# Designing a minibinder against a helical face of Alba

The surface covered by this minibinder was a largely hydrophobic, helical face of the DNA/RNA-binding protein Alba. Methionine, leucine, isoleucine and phenylalanine side chains formed its middle, with polar and positively charged residues around the rim.

Target sequence: MSNEPKVIYVGRKPPMNYVLGIITSFAGPDAKEVIVKARGQAIKTAVDAVEIARRRFMTKLNISKISIGTEEMPPREGENRSRSISTIEITLTQQ

Starting binder, 64 residues: SAEERFRRLLRGVYNAYLSLAKEFGVEEKEAKRIGRLMVKAAEVLGEPSLQAFVDFIREFLESQ

All structures were generated by a model and all effects on binding were predicted from them, so nothing here was measured.

At the start, the binder's second helix lay across Alba's L20, I23, T24 and A27, while its third helix reached from Alba's P14 and M16 to R56 and F57. Each variant was compared with the reference, meaning the best design up to that point. Residues belong to the binder unless assigned to Alba or the target.

## 1. F60->W

The modeled complex suggested that F60->W left binding about the same as in the starting reference. In helix 3, F60 rested against Alba's P14 and M16. Tryptophan kept both and also reached target P15, so the site apparently had room for a larger ring without rewarding it. F60 was retained.

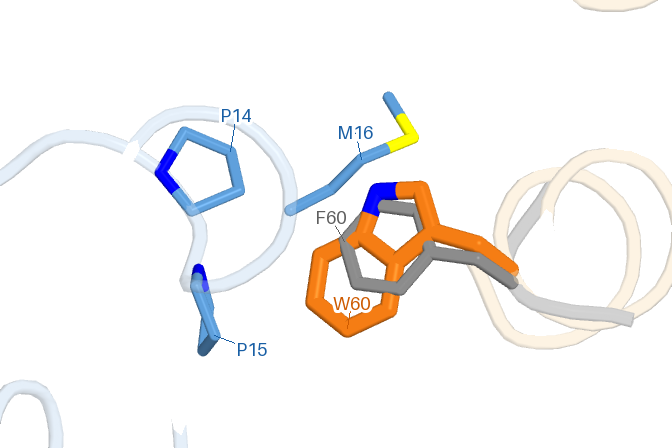
F60->W beside target P14, P15 and M16, with the old side chain gray, the new one orange and target residues blue. These views use one predicted model apiece and draw its polar contacts as dashes; the text counts only contacts that most of the models share.

## 2. F56->Q

Here F56->Q sharply lowered predicted binding. From helix 3, F56 had nestled among Alba's M16, V19, I52, R56 and F57, whereas the variant could not be placed reliably. A polar amide was probably a poor replacement for a ring in such nonpolar surroundings.

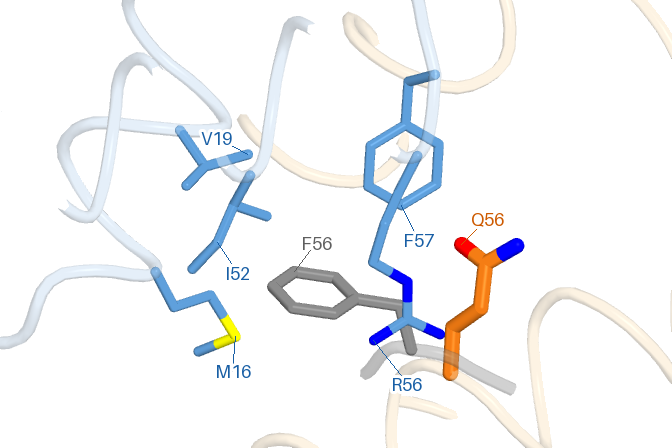
F56->Q overlaid on the reference pose, with target M16, V19, I52, R56 and F57.

## 3. R33->T/F60->L

When introduced together, R33->T/F60->L impaired modeled binding. R33, in helix 2, had sat near Alba's like-charged K13, and F60 had covered target P14 and M16. No dependable pose emerged. Any relief of charge repulsion seemed outweighed, although the cost could not be assigned to either substitution.

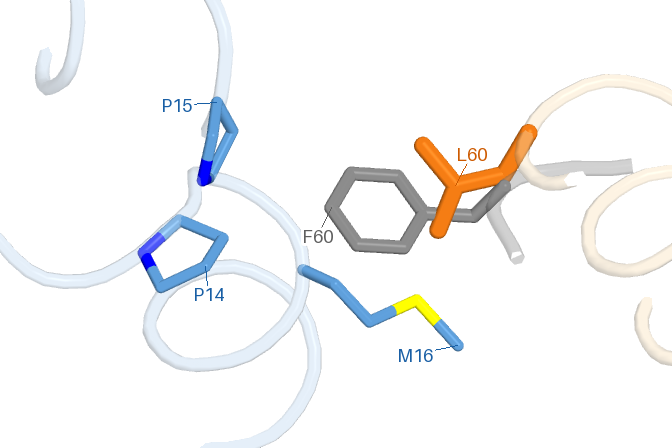
F60->L near target P14, P15 and M16.

## 4. E59->W

For E59->W, the computed consequence was a loss of binding. E59, in helix 3, had formed a salt bridge with Alba's R56. The variant's placement was uncertain, but a neutral tryptophan cannot supply that charge pairing, which plausibly explained the decline.

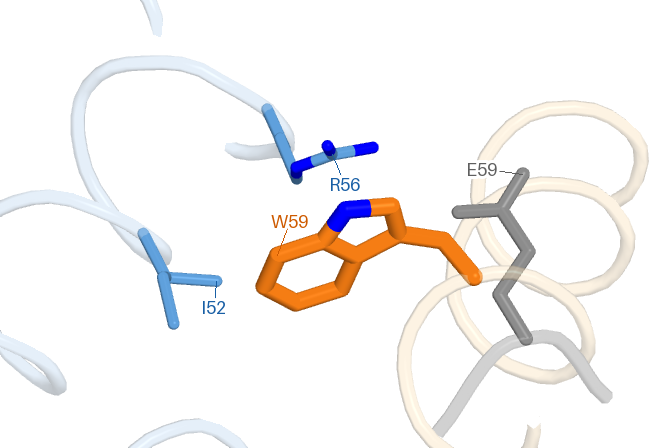
E59->W with target I52 and R56.

## 5. F53->H

The F53->H variant was predicted to be a far weaker binder than the reference. F53, in helix 3, had lain against Alba's L20 and F57, and with histidine the model found no convincing arrangement. Histidine is aromatic but smaller and more polar, suggesting that a ring alone was insufficient here.

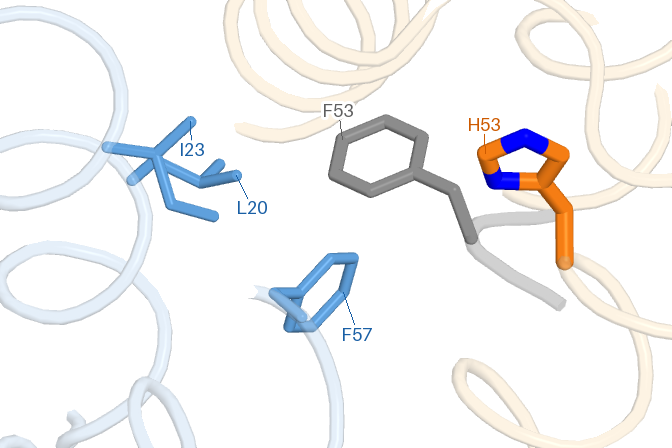
F53->H beside target L20, I23 and F57.

## 6. A41->L/F60->T

Predicted affinity for A41->L/F60->T fell steeply. A41, in helix 2, had met Alba's I23, while F60 covered target P14 and M16. The new complex was poorly defined. Leucine may have crowded a close approach, or threonine may have provided too little nonpolar surface.

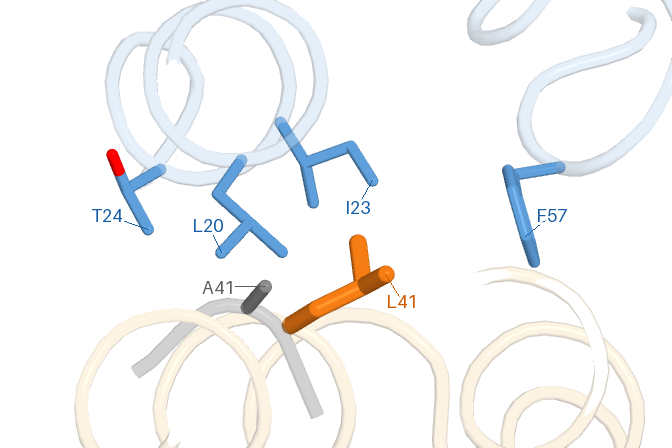
A41->L superimposed on the reference pose, with target L20, I23, T24 and F57.

## 7. P48->G/F53->H

Modeling suggested that P48->G/F53->H greatly loosened binding, and it gave no trustworthy pose. Loop residue P48 had made no lasting contact, whereas F53 had touched Alba's L20 and F57. Since F53->H alone had been very damaging, this pair revealed little about glycine in the loop.

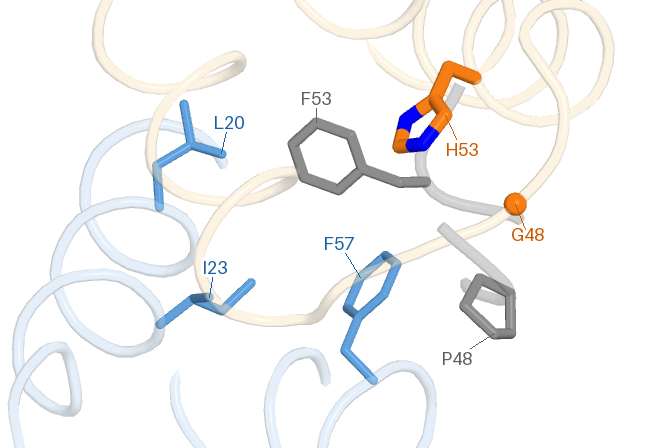
P48->G/F53->H laid onto the reference pose, with target L20, I23 and F57.

## 8. R33->I

Here R33->I lowered computed binding by a wide margin. Removing a positive charge near Alba's K13 might have been expected to help, yet the binder no longer had a well-defined placement. The starting contacts did not explain this result.

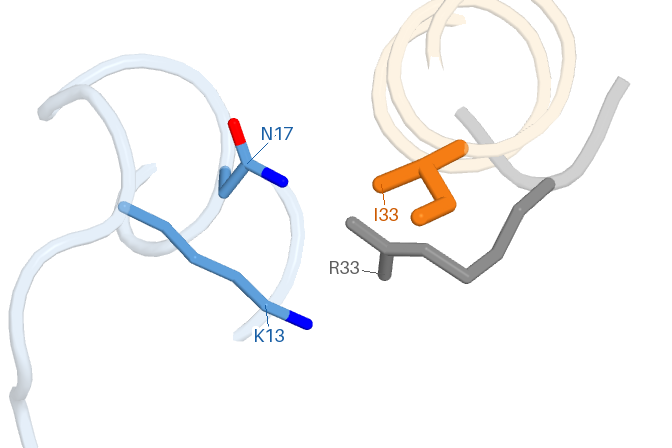
R33->I overlaid on the reference pose, near target K13 and N17.

## 9. A41->F/F56->Q

Introducing A41->F/F56->Q severely impaired predicted binding. It put a bulky ring where alanine had met Alba's I23 and removed the ring lying between target M16 and F57. No reliable complex resulted. F56->Q had already caused a large loss alone, so the effect of A41->F remained unknown.

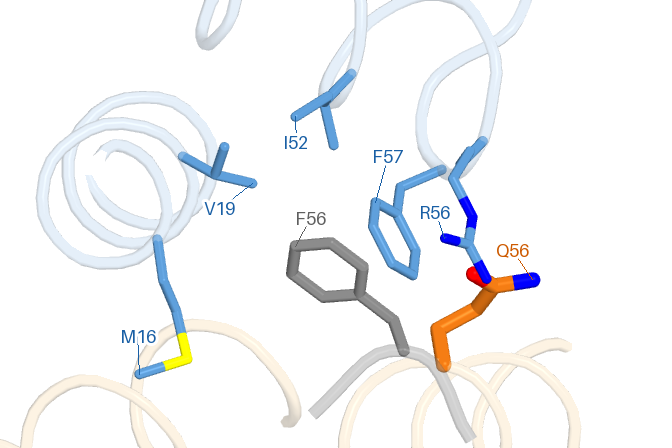
F56->Q on the reference pose, among target M16, V19, I52, R56 and F57.

## 10. V44->L

The modeled result of V44->L was a loss of affinity. At the end of helix 2, V44 had fitted against Alba's I23 and A27, and leucine left the pose in doubt. Both side chains are hydrophobic, so valine's shorter, beta-branched shape probably mattered.

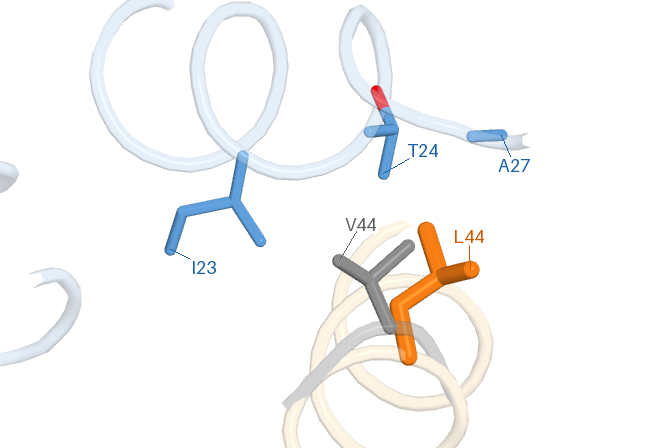
V44->L beside target I23, T24 and A27.

## 11. I57->S

The I57->S variant was predicted to bind far more strongly and became the reference. In helix 3, I57 had pressed against Alba's M16, which serine only grazed. Elsewhere, R33 gained a hydrogen bond to target N17, M38 reached target M16, and A41 reached target L20. Meanwhile, K40 lost target T24, and F56 lost target V19 and R56.

The smaller side chain may have let the helices settle differently against Alba. With contacts both gained and lost, however, no single interaction clearly accounted for the improvement.

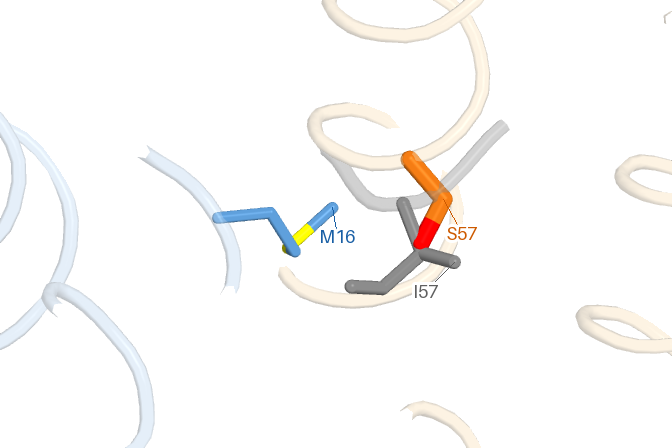
I57->S next to target M16.

## 12. F6->R

Predicted affinity for F6->R dropped far below that of the new reference. Neither residue at this helix 1 position made steady contact with Alba, but A41 lost its contact with target L20. Arginine may have disturbed the binder's own packing and affected the interface indirectly.

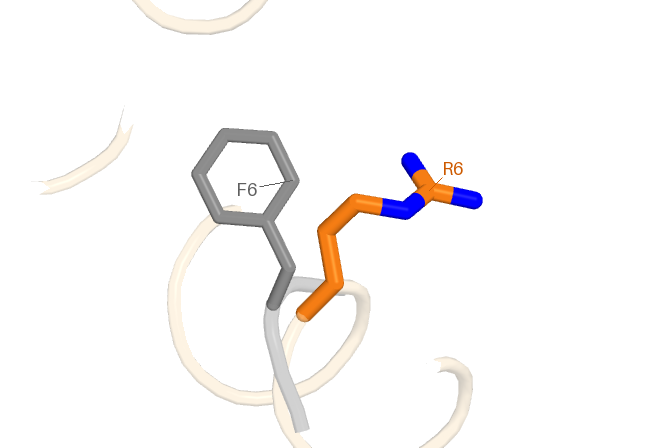
F6->R, with no target residue near enough to be drawn.

## 13. L37->E/F53->H

The model indicated that L37->E/F53->H loosened binding greatly. L37, in helix 2, had leaned on Alba's L20, and F53 on target L20, I23 and F57. The variant had no credible pose. A charge beside that hydrophobic patch could be costly, but F53->H might have explained the loss by itself.

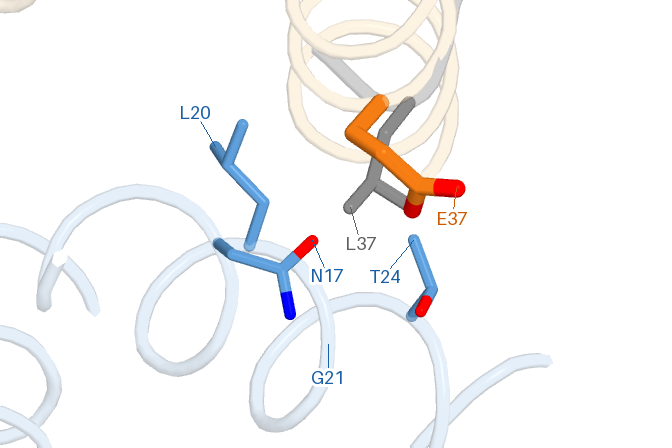
L37->E superimposed on the reference pose, with target N17, L20, G21 and T24.

## 14. L9->A

Here L9->A kept predicted binding roughly steady and was not carried forward. Neither leucine nor alanine at this helix 1 position consistently touched Alba, and the interface apparently did not depend on the extra bulk.

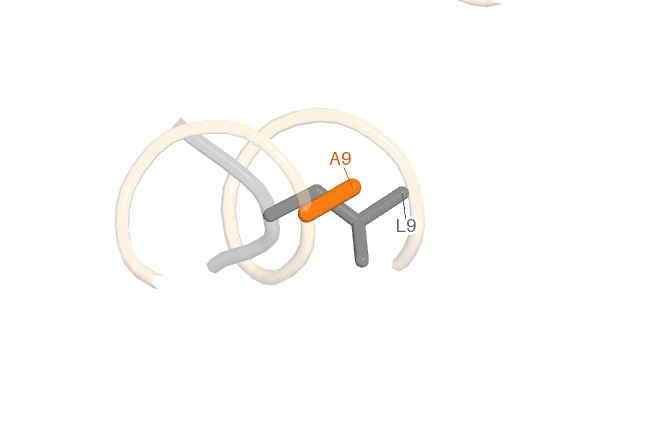
L9->A, with no target residue close enough to show.

## 15. A52->I

When placed in this binder, A52->I strongly impaired modeled binding. In the reference, this helix 3 alanine sat against Alba's F57. The variant could not be positioned with confidence, perhaps because a branched side chain was too large for the space.

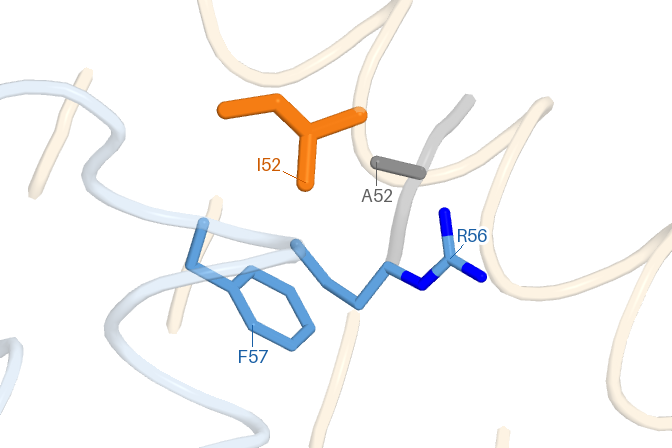
A52->I near target R56 and F57.

## 16. A41->G/F60->P

For A41->G/F60->P, the predicted consequence was a large loss of binding. A41 had contacted Alba's L20 and I23, and F60 had covered target P14, P15 and M16. The new pose was unresolved. Both substitutions removed nonpolar surface, and both glycine and proline tend to destabilize helices, so either could have contributed.

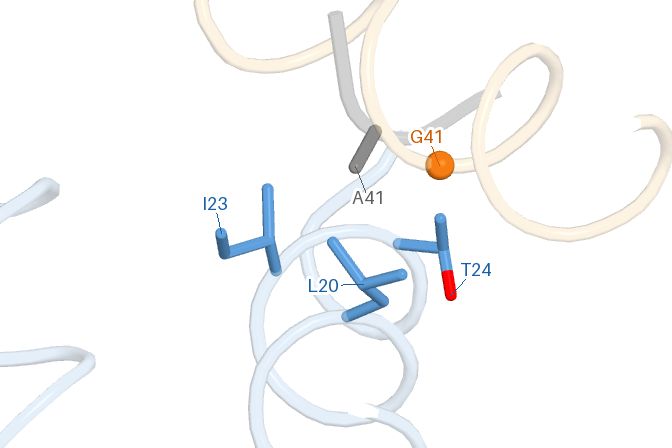
A41->G laid onto the reference pose, with target L20, I23 and T24.

## 17. A41->T/A52->S

The A41->T/A52->S variant was computed to be a much weaker binder than the reference. The alanines had faced Alba's L20 and I23, and its F57, respectively. No secure placement was found. Hydroxyl groups may have been unfavorable against these nonpolar partners, though neither substitution was tested alone.

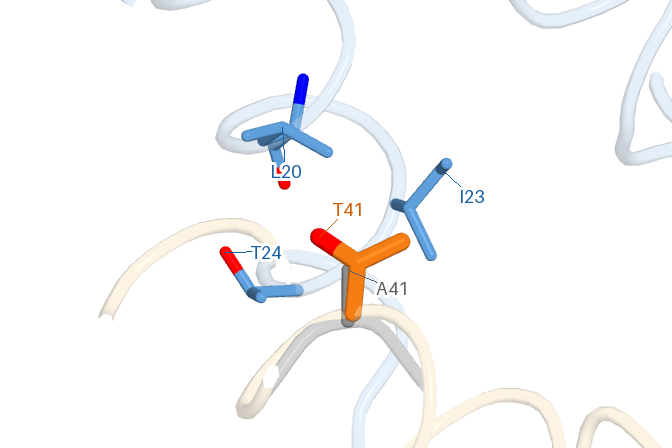
A41->T overlaid on the reference pose, with target L20, I23 and T24.

## 18. E30->F/F53->Y

Predicted affinity for E30->F/F53->Y went down sharply, and the binder adopted a different pose. In helix 2, E30 had only brushed Alba's P14, whereas F30 lay against target G28. Y53 met target M16 and L20, giving up the contacts F53 had made with target I23 and F57. The new arrangement presumably fitted the patch less well, but either substitution could have prompted it.

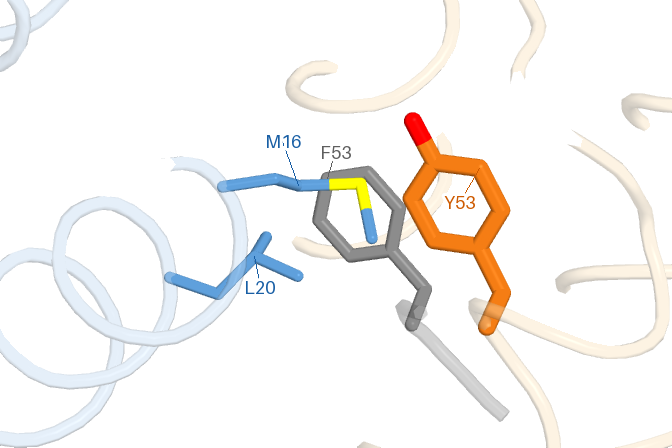
F53->Y with target M16 and L20, the reference binder laid onto the variant's pose.

## 19. G46->P/P48->L

The modeled complex suggested that G46->P/P48->L tightened binding, and both substitutions were kept. In the loop between helices 2 and 3, neither original residue had steadily contacted Alba. P46 still did not, and L48 only skimmed target F57.

The pose nevertheless shifted. K40 regained target T24, V44 reached target F26, and F56 regained target V19. R33 left both the like-charged target K13 and its hydrogen bond with target N17, while M38 lost target M16. Proline restricts the backbone, so a reshaped loop may have repositioned the helices, although the credit belonged to the pair.

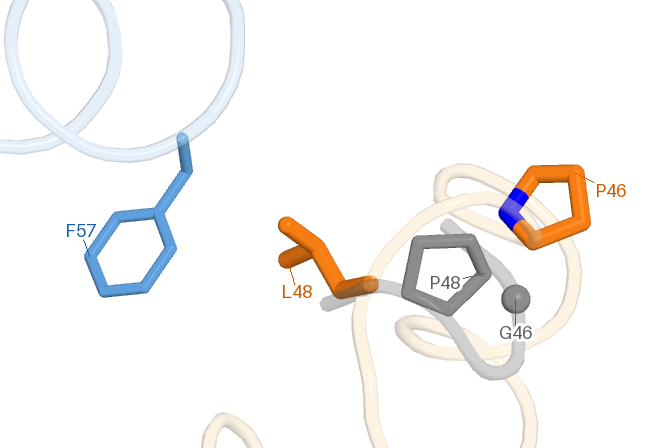
G46->P/P48->L with target F57.

## The final design and what Alba asked of a binder

The best design overall carried G46->P/P48->L/I57->S. It was predicted to bind far better than the start, through a confidently modeled interface.

Final sequence: SAEERFRRLLRGVYNAYLSLAKEFGVEEKEAKRIGRLMVKAAEVLPELSLQAFVDFSREFLESQ

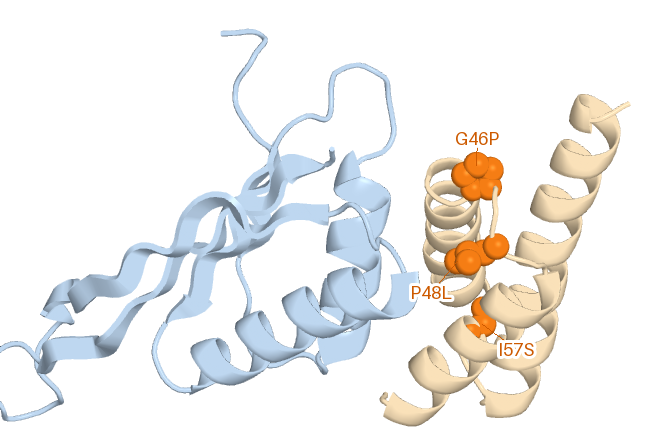
The whole final complex, with Alba pale blue, the binder pale orange and side chains differing from the start as orange spheres.

The predictions favored closely fitted nonpolar side chains over Alba's hydrophobic face. In the final model, L37 and M38 covered target L20, while A41, V44 and L45 gathered around target I23. F56 spanned target M16, V19, L20 and F57, and F60 met target M16, N17 and L20. At the edges, K40 lay against target T24 and A27, S63 touched target M16, Q64 hydrogen-bonded to target N17, and E59 paired with target R56.

Among the residues tried, the predictions preferred valine at binder position 44, alanine at 52, phenylalanine at 53 and 56, serine at 57, glutamate at 59, and a loop containing P46 and L48. Position 60 accepted either phenylalanine or tryptophan. Alanine seemed safest at 41, although it was only replaced alongside other substitutions.

The predictions disfavored polar replacements for F53 and F56, extra bulk at 44 and 52, and trading the salt bridge for a tryptophan. They also cautioned against judging a residue by its contacts alone: F6, R33 and F53 were not among the final interface contacts, yet replacing each had been costly in earlier designs.